The target is the MIB/HERC2 domain of the human E3 ubiquitin-protein ligase HECTD1.

Target sequence: VRSQVLKYMVPGARVIRGLDWKWRDQDGSPQGEGTVTGELHNGWIDVTWDAGGSNSYRMGAEGKFDLKLAPGY

Starting antibody Fv, numbered sequentially along each chain: VH: QVQLVQSGAEVKKPGASVKVSCKASGYTFTFYFINWMRQAPGQGLEWMGWINAISGNTKYADKFQGRVTFTLDTSISTAYMELSRLRSDDTAVYYCARIVVTRSEQSAYWGQGTLVTVSS VL: DVVMTQSPLSLPVTLGQPASISCRSSQSVPEEYSFNYLHWYLQKPGQSPQLLIYKISNRLSGVPDRFSGSGSGTDFTLKISRVEAEDVGVYYCMQDEGGIYTFGQGTKLEIK

Computed backbone of the complex, before any changes:
């Protein structure tokens, strides 16, 4: 998985869990899509999930990538 | 700054419906969801559910399923809560709230509350 | 369904003295990796609720350091080291389980 996706991870972008995901079912059960709601900051980015709730996820922090762009985005 | 402003107090008879508005400002309305809570006189807070302003998806607390409906008018950054078939024990202050707890934002903005009185 | 139980429900305190409020959840509040968090709110007389403590022990910006939260599993505590007049109101614990909120009954703190 290439980190080049970071330039598309802007507010409004649609995302799903990525390869380094460690956040159990925060993305829903079954896993779902979310929307990026803020700018990347110190390797973290904010997401609001369709299933409810918001959190910050690693997109570079700790060398990890919790998210990827949703299919069709 | 973030602000949620609710519609005014309402007096209703049993069996009627009420629709409370919640106008948001100071943030991107369609990035977050709006929670609805209520508080009966002399009692504690009770969660009614949320609406996701991005998708329009809703989640209703089981107690209110079938009687409450959340809607949006995103053109005016406004959320609505409609509660039908009112009973006297629906008398309460109703609140909307935008609550975000992330690494970059830890905030809870509540509307001022809307008193709904249900009496015969 | 989650049930949050607070004690005491009424808490009269002398100014300058400590106060302690307990909250017990019927379901464990797990690791932060699950969407299951414990928060504390204060509702001052005539006001909307305000967030005080998020994720058990983190004070919101502007909340005085005399407030502290602690606990794990099912048992949580809010402490005020020295109660001031502005601390009067009803304190609620709240469990956020995947966007589902459950409030405790509230603890009314009063100056005696």
């Amino acid at each position: 998985v290439r980190s080049q996706v970071l330039k598309y991870m802007v507010p409004g972008a649609r995302v799903i869990r990525g390869l380094d995901w460690k956040w159990r079912d925060q993305d829903g059960s079954p896993q779902g899509e979310g929307t990026v709601t803020g700018e990347l900051h110190n390797g973290w980015i904010d997401v609001t999930w369709d299933a409810g709730g918001s959190n910050s996820y690693r997109m570079g922090a700790e060398g990890k990538f919790d998210l990827k762009l949703a299919p069709g985005y | 700054q973030v602000q949620l402003v609710q519609s005014g107090a309402e007096v209703k008879k049993p069996g009627a419906s009420v629709k409370v508005s919640c106008k948001a400002s100071g943030y991107t309305f369609t990035f977050y969801f709006i929670n609805w809570m209520r508080q009966a006189p002399g009692q504690g807070l009770e969660w009614m559910g949320w609406i996701n302003a991005i998708s329009g998806n809703t989640k209703y607390a089981d107690k209110f399923q079938g009687r409450v409906t959340f809607t949006l008018d995103t053109s005016i950054s406004t959320a609505y809560m409609e509660l039908s078939r009112l009973r006297s024990d629906d008398t309460a202050v109703y609140y909307c709230a935008r609550i975000v707890v992330t690494r970059s934002e830890q905030s809870a903005y509540w509307g001022q509350g809307t008193l709904v009185t249900v009496s015969s | 369904d989650v049930v949050m139980t607070q004690s005491p429900l009424s808490l009269p305190v002398t100014l300058g003295q400590p106060a302690s409020i307990s909250c017990r959840s019927s379901q464990s509040v797990p690791e932060e990796y699950s969407f299951n968090y414990l928060h504390w709110y204060l509702q001052k007389p005539g006001q909307s609720p305000q967030l005080l403590i998020y994720k058990i022990s983190n004070r919101l910006s502007g909340v005085p350091d005399r407030f502290s939260g602690s606990g794990s599993g099912t048992d949580f505590t809010l402490k005020i080291s020295r109660v001031e007049a502005e601390d009067v109101g009803v304190y609620y614990c709240m469990q956020d389980e995947g966007g589902i909120y459950t409030f405790g009954q509230g603890t009314k703190l009063e100056i005696k």

Nothing here was measured; all structures and binding effects are computational predictions.

## Mutant 1: heavy-chain 31

With F to Y at heavy-chain position 31, the binder is predicted to underperform the starting design, which remains the current lead. The ring still lies against target P11, G12 and T37, adding T35 and a hydrogen bond to the G12 backbone. Across the interface, light-chain Y33 and Y37 lose hydrogen bonds to target Q26, which may outweigh the local gain.

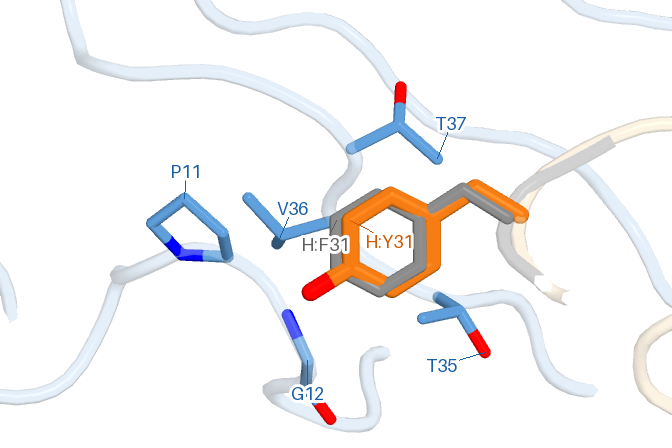
F to Y at heavy-chain 31, with the old side chain gray, the new one orange, and target P11, G12, T35 and T37 blue. Each close-up shows one of several predicted models, with close polar atoms joined by dashes; the discussion ignores those that don't recur across predictions.

## Mutant 2: three loops

Combining N to R at heavy-chain position 57, F to G at light-chain 35 and E to D at light-chain 97 yields a binder predicted to grip about as firmly as the current lead, which stays. Heavy-chain R57 settles against target D50, while light-chain G35 gives up the ring's packing on target Q26, G53 and S54. Gain and loss may cancel. Light-chain 97 makes no lasting contact either way.

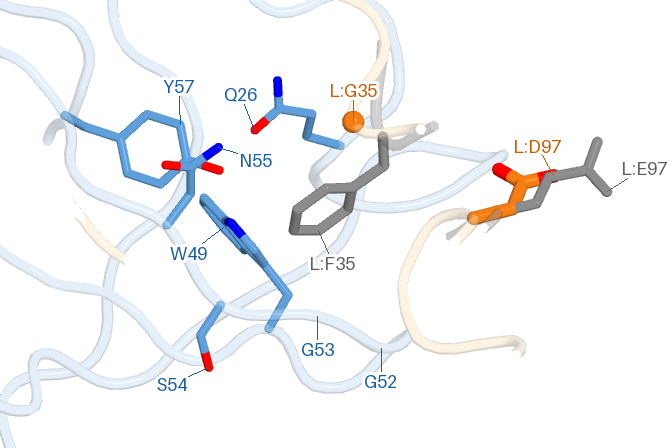
F to G at light-chain 35 and E to D at 97, with target Q26, G53 and S54.

## Mutant 3: four replacements

With W to L at heavy-chain position 50, T to M at 102 and S to R at 104, plus Y to F at light-chain 33, predicted binding comes out far weaker. The complex cannot be modelled reliably, so the new contacts are unknown. Heavy-chain T102 and S104 both hydrogen-bond to target D46 in the current lead, making their removal a suspect, though no replacement is isolated.

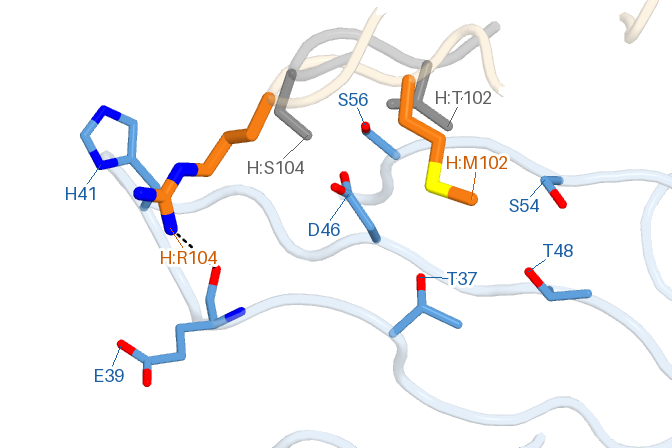
T to M at heavy-chain 102 and S to R at 104, with target H41, D46 and S56.

## Mutant 4: light-chain 98

For G to Y at light-chain position 98, the computed affinity declines. Glycine only grazes target A51, whereas tyrosine hydrogen-bonds to target D25 and rests on Q26. Light-chain F35, however, comes off target G53 and S54, so accommodating the rigid ring may cost more than it earns.

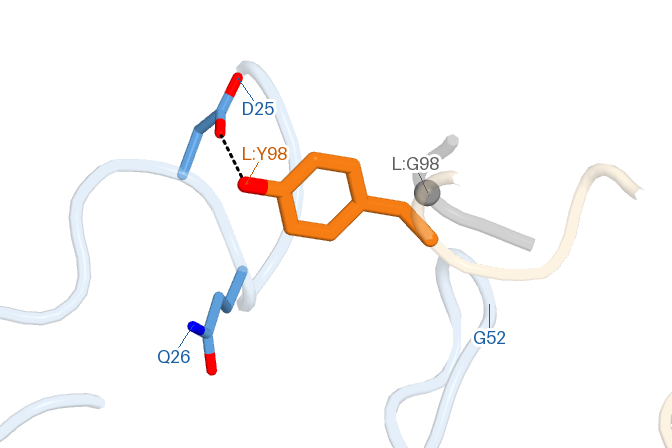
G to Y at light-chain 98, with target D25, Q26 and G52.

## Mutant 5: light-chain 33

With Y to E at light-chain position 33, the modelled association seems to hold, and the lead is unchanged. Tyrosine's contacts with target K22, W23, R24 and Q26 disappear, and glutamate finds no stable partner. Neighbouring light-chain E32 forms a salt bridge with target R24, perhaps compensating.

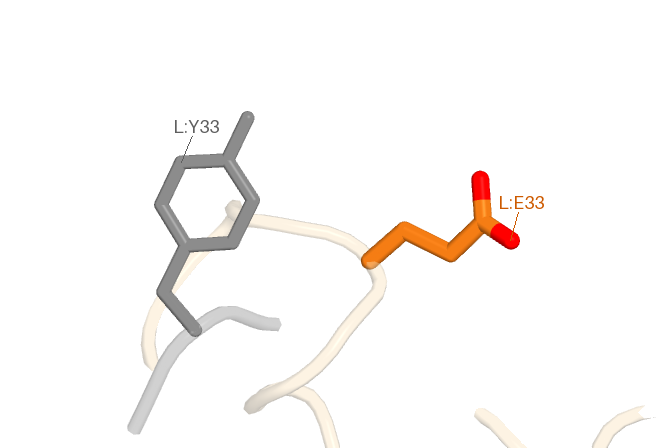
Y to E at light-chain 33, with the old binder superposed on the new pose and no target residue near enough to draw.

## Mutant 6: two replacements per chain

After N to R at heavy-chain position 57 and S to L at 104, with P to E at light-chain 30 and Y to E at 33, the modelled interface is plausibly more stable. All four enter the current lead.

Heavy-chain L104 trades serine's hydrogen bond to target D46 for packing across H41, W44, I45 and D46, and its backbone bonds to target S56. Light-chain E33 now pairs with the positive charge of target K22, and heavy-chain R57 leans on target D50. Light-chain E30 has no settled contact. Burying leucine is an attractive explanation, but this mutant cannot apportion credit.

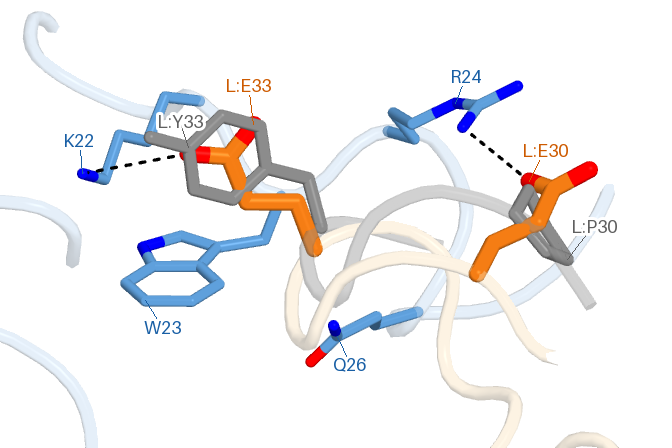
Y to E at light-chain 33 and P to E at 30, with target K22, W23, R24 and Q26.

## Mutant 7: heavy-chain 50

With W to L at heavy-chain position 50, the binder is expected to track the current lead closely. Leucine no longer reaches target A51 and G52, but heavy-chain N52 and K59 gain hydrogen bonds to the nearby target backbone. Tryptophan stays, although its packing appears replaceable.

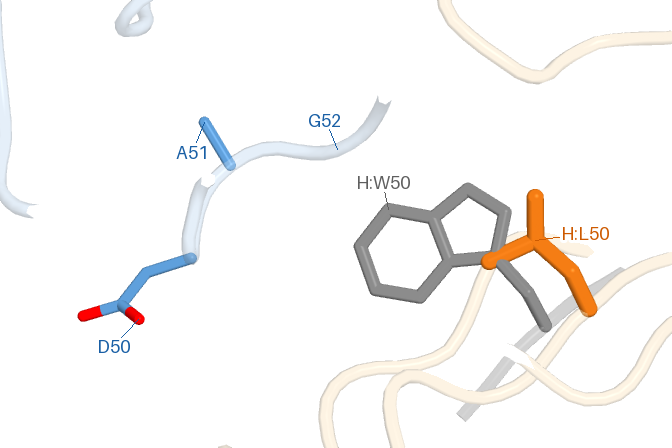
W to L at heavy-chain 50, with target D50, A51 and G52.

## Mutant 8: an amide at light-chain 35

F to Q at light-chain position 35 yields a binder predicted to hold the target just as firmly, and is not adopted. Glutamine leaves target G53 and S54 but stays against Q26 and hydrogen-bonds to its backbone, apparently an even trade.

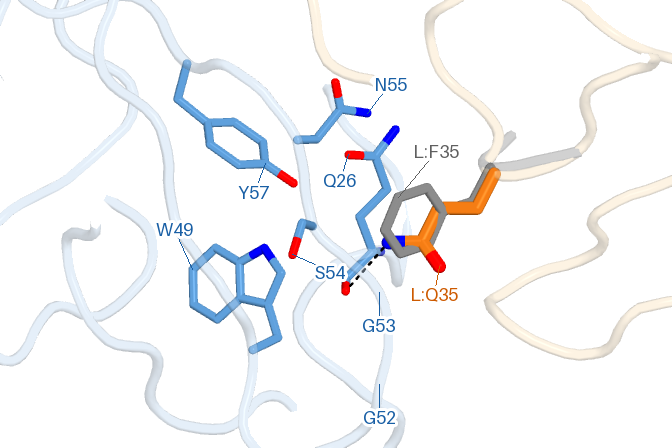
F to Q at light-chain 35, with target Q26, G53 and S54.

## Mutant 9: leucine at light-chain 35

With F to L at light-chain position 35, computed binding comes out weaker than for the current lead. Leucine keeps target Q26 and G53 and exchanges S54 for N55, which hardly explains the drop. The cost may lie farther away, where heavy-chain F31 and I54 lose contact with target T35.

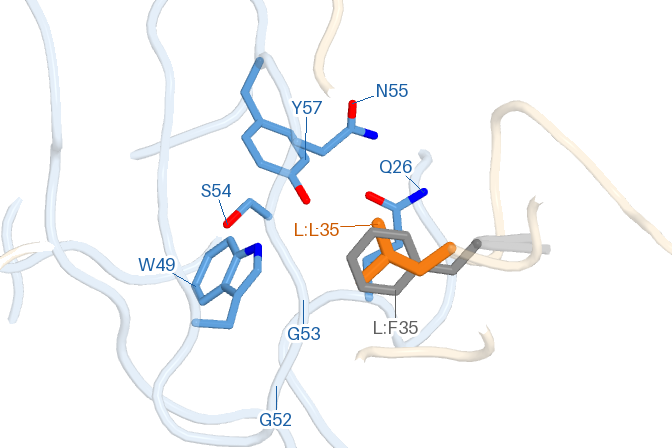
F to L at light-chain 35, with target Q26, G53 and N55.

## Mutant 10: three heavy-chain replacements

For the mutant with Y to Q at heavy-chain position 32, F to V at 33 and R to V at 103, predicted affinity falls sharply. Heavy-chain Q32 lets go of target T37, V33 keeps target T48 but loses W49 and G52, and V103 loses target W44. Heavy-chain F31 also lifts off target G12, T35 and T37. Shrinking several large side chains together probably undermines this face, though their shares are unknown.

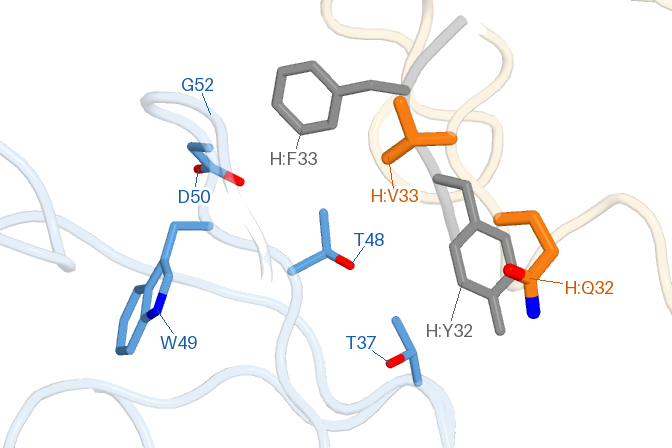
F to V at heavy-chain 33 and Y to Q at 32, with target T37, T48, W49 and G52.

## Mutant 11: heavy-chain 103 and two light-chain sites

With R to F at heavy-chain position 103, E to N at light-chain 32 and G to S at light-chain 98, the modelled association seems to deteriorate. Phenylalanine preserves arginine's contacts with target W44 and S56. Light-chain N32 loosens from target W23 and loses the backbone bond to Q26, while serine, like glycine before it, only skims the target. The loss at light-chain 32 is one possible cause.

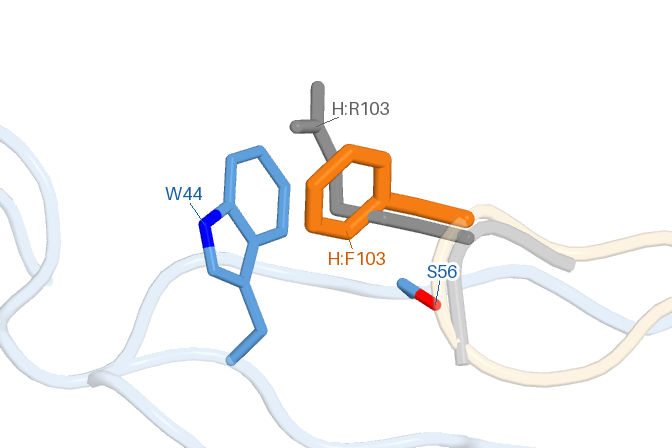
R to F at heavy-chain 103, with target W44 and S56.

## Mutant 12: heavy-chain 104

After L to S at heavy-chain position 104, the predicted interface is plausibly less stable, so leucine stays. Serine recovers its hydrogen bond to target D46 but surrenders the packing over H41, W44, I45 and D46. This reversion isolates leucine's contribution and suggests that covering this partly hydrophobic patch is worth more than a hydrogen bond for which water competes.

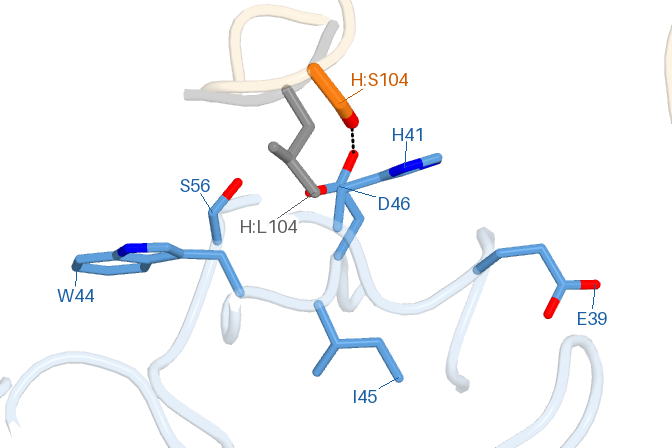
L to S at heavy-chain 104, with target H41, W44, I45 and D46.

## Mutant 13: an amide at light-chain 98

As long as G to Q at light-chain position 98 is included, the binder is predicted to outbind the current lead, which it replaces. Where glycine merely brushes target G52 and G53, glutamine hydrogen-bonds to the backbone of target D25 and Q26 and lies against Q26. Unlike tyrosine in the earlier background, it costs no contacts elsewhere, perhaps because a slender, flexible side chain fits more easily.

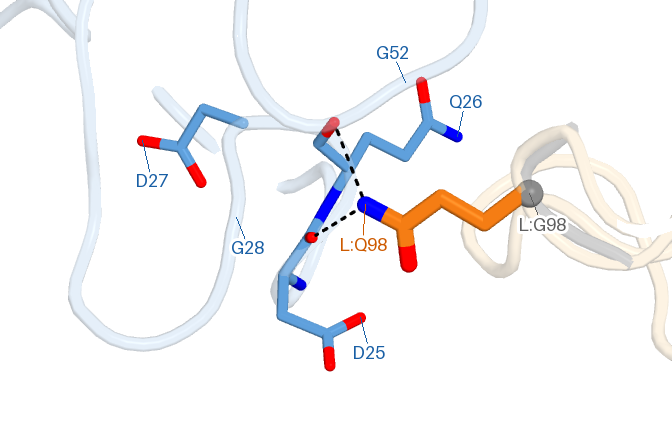
G to Q at light-chain 98, with target D25, Q26 and D27.

## Mutant 14: heavy-chain 31 again

F to Y at heavy-chain position 31 now yields a predicted grip about equal to the current lead's. Tyrosine keeps the ring's packing and adds hydrogen bonds to the target backbone at P11 and G12. Meanwhile, target K22 switches its salt bridge from light-chain E33 to E32. The hydroxyl brings no net benefit in either background, and phenylalanine stays.

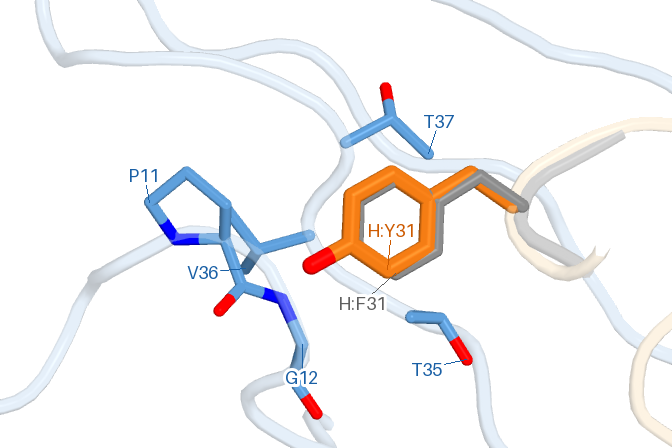
F to Y at heavy-chain 31, with target P11, G12, T35 and T37.

## Mutant 15: heavy-chain 55 and two light-chain sites

With S to T at heavy-chain position 55, F to G at light-chain 35 and Q to K at light-chain 98, predicted binding comes out stronger, and all three are carried forward. Lysine stays against target Q26 and exchanges glutamine's hydrogen bonds for a salt bridge with target D25. Light-chain G35 sheds the ring's packing, and heavy-chain T55 just reaches target D50. The charge pair is a plausible source of the gain, but is not tested alone.

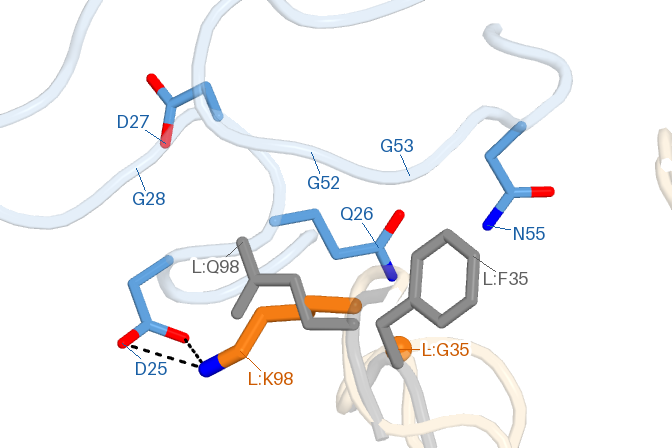
Q to K at light-chain 98 and F to G at 35, with target D25, Q26 and G53.

## Mutant 16: heavy-chain 33 and three light-chain sites

For F to H at heavy-chain position 33, together with E to V at light-chain 30, E to Y at 33 and K to G at 98, computed affinity holds steady, and the current lead stays. The light-chain replacements remove salt bridges to target R24, K22 and D25. Histidine keeps a ring against target T48 and G52 and adds hydrogen bonds to the backbone of W49 and G53. Either it compensates, or those salt bridges contribute less than their appearance suggests.

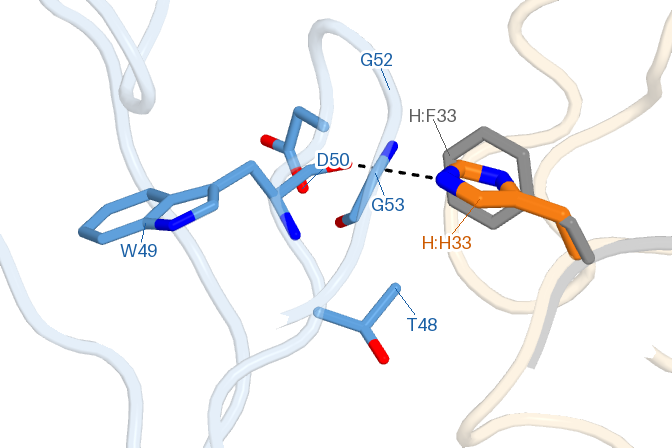
F to H at heavy-chain 33, with target T48, W49, G52 and G53.

## Mutant 17: four loops

After Y to N at heavy-chain position 32 and R to Y at 103, with S to N at light-chain 34 and G to S at 99, the interface is predicted to be far less stable. Both light-chain sites go from glancing contact to hydrogen bonding, and heavy-chain Y103 retains target W44 and S56. Heavy-chain N32, however, loses target T37. The contacts do not explain so large a fall, although both mutants lacking heavy-chain Y32 and R103 fare very poorly.

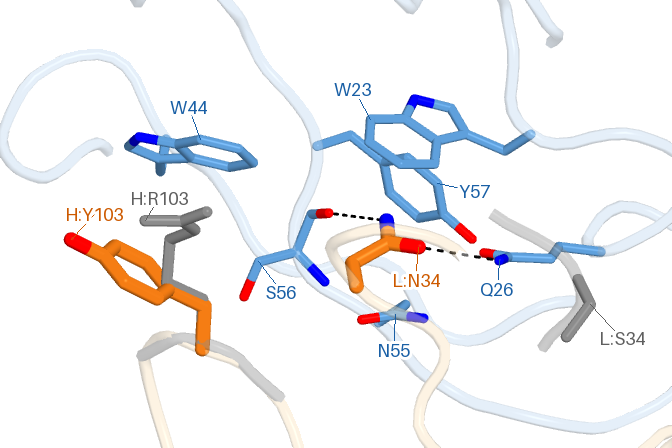
S to N at light-chain 34 and R to Y at heavy-chain 103, with target W23, Q26, W44 and S56 and the old binder superposed on the new pose.

## Mutant 18: heavy-chain 54

With I to L at heavy-chain position 54, the modelled association seems to improve slightly, and leucine is kept. Isoleucine rests on target T35, whereas leucine only grazes R14 and T35. Heavy-chain Y32 also loses its hydrogen bond to the target T37 backbone. Nothing in these contacts accounts for the small gain.

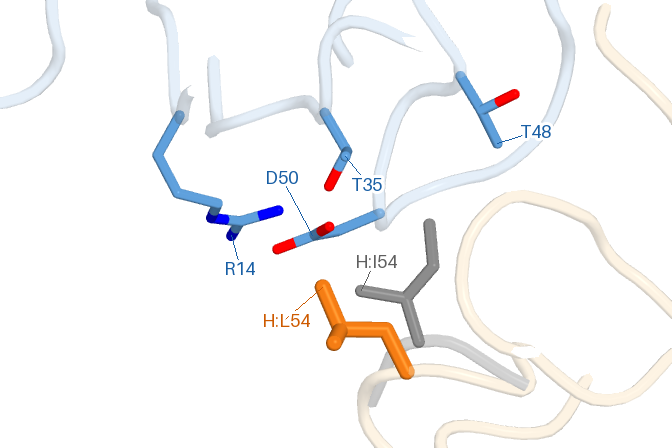
I to L at heavy-chain 54, with target R14, T35, T48 and D50.

## What the predictions favor

Mutant 18 is the best design overall, predicted to bind far better than the start. It carries heavy-chain L54, T55, R57 and L104, and light-chain E30, E33, G35 and K98.

Final sequence: VH: QVQLVQSGAEVKKPGASVKVSCKASGYTFTFYFINWMRQAPGQGLEWMGWINALTGRTKYADKFQGRVTFTLDTSISTAYMELSRLRSDDTAVYYCARIVVTRLEQSAYWGQGTLVTVSS VL: DVVMTQSPLSLPVTLGQPASISCRSSQSVEEEESGNYLHWYLQKPGQSPQLLIYKISNRLSGVPDRFSGSGSGTDFTLKISRVEAEDVGVYYCMQDEKGIYTFGQGTKLEIK

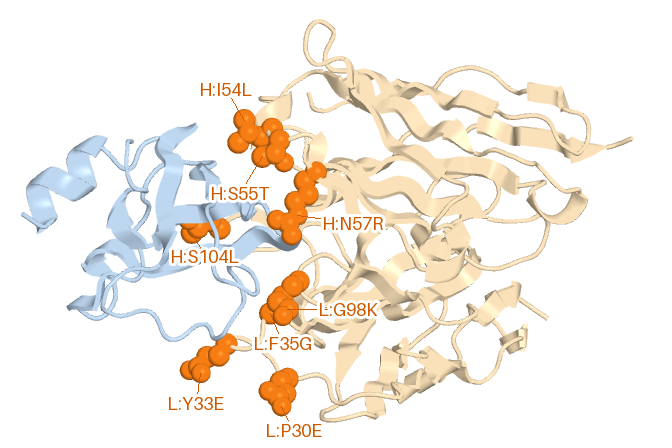
The final complex, with the target pale blue, the binder pale orange and side chains that differ from the start as orange spheres.

The predictions most clearly favor hydrophobic leucine over serine at heavy-chain 104, covering target H41, W44, I45 and D46, and a long, flexible polar side chain at light-chain 98, reaching target D25 and Q26. Glutamine helps there alone, and lysine succeeds in combination.

Around these, the favored designs keep heavy-chain rings at 31 to 33 against target P11, G12, T37, T48 and G52, heavy-chain T102 hydrogen-bonded to target D46, and heavy-chain R103 against target W44. Acidic residues at light-chain 30 and 33 complement target R24 and K22, though they appear dispensable, as do the rings at heavy-chain 50 and light-chain 35.

The predictions argue against tyrosine at light-chain 98, leucine at light-chain 35, and combinations that replace heavy-chain Y32 and R103, or T102 and residue 104, together. They also give no reason to add a hydroxyl at heavy-chain 31: against this target, an extra hydrogen bond has to be weighed against what shifts elsewhere.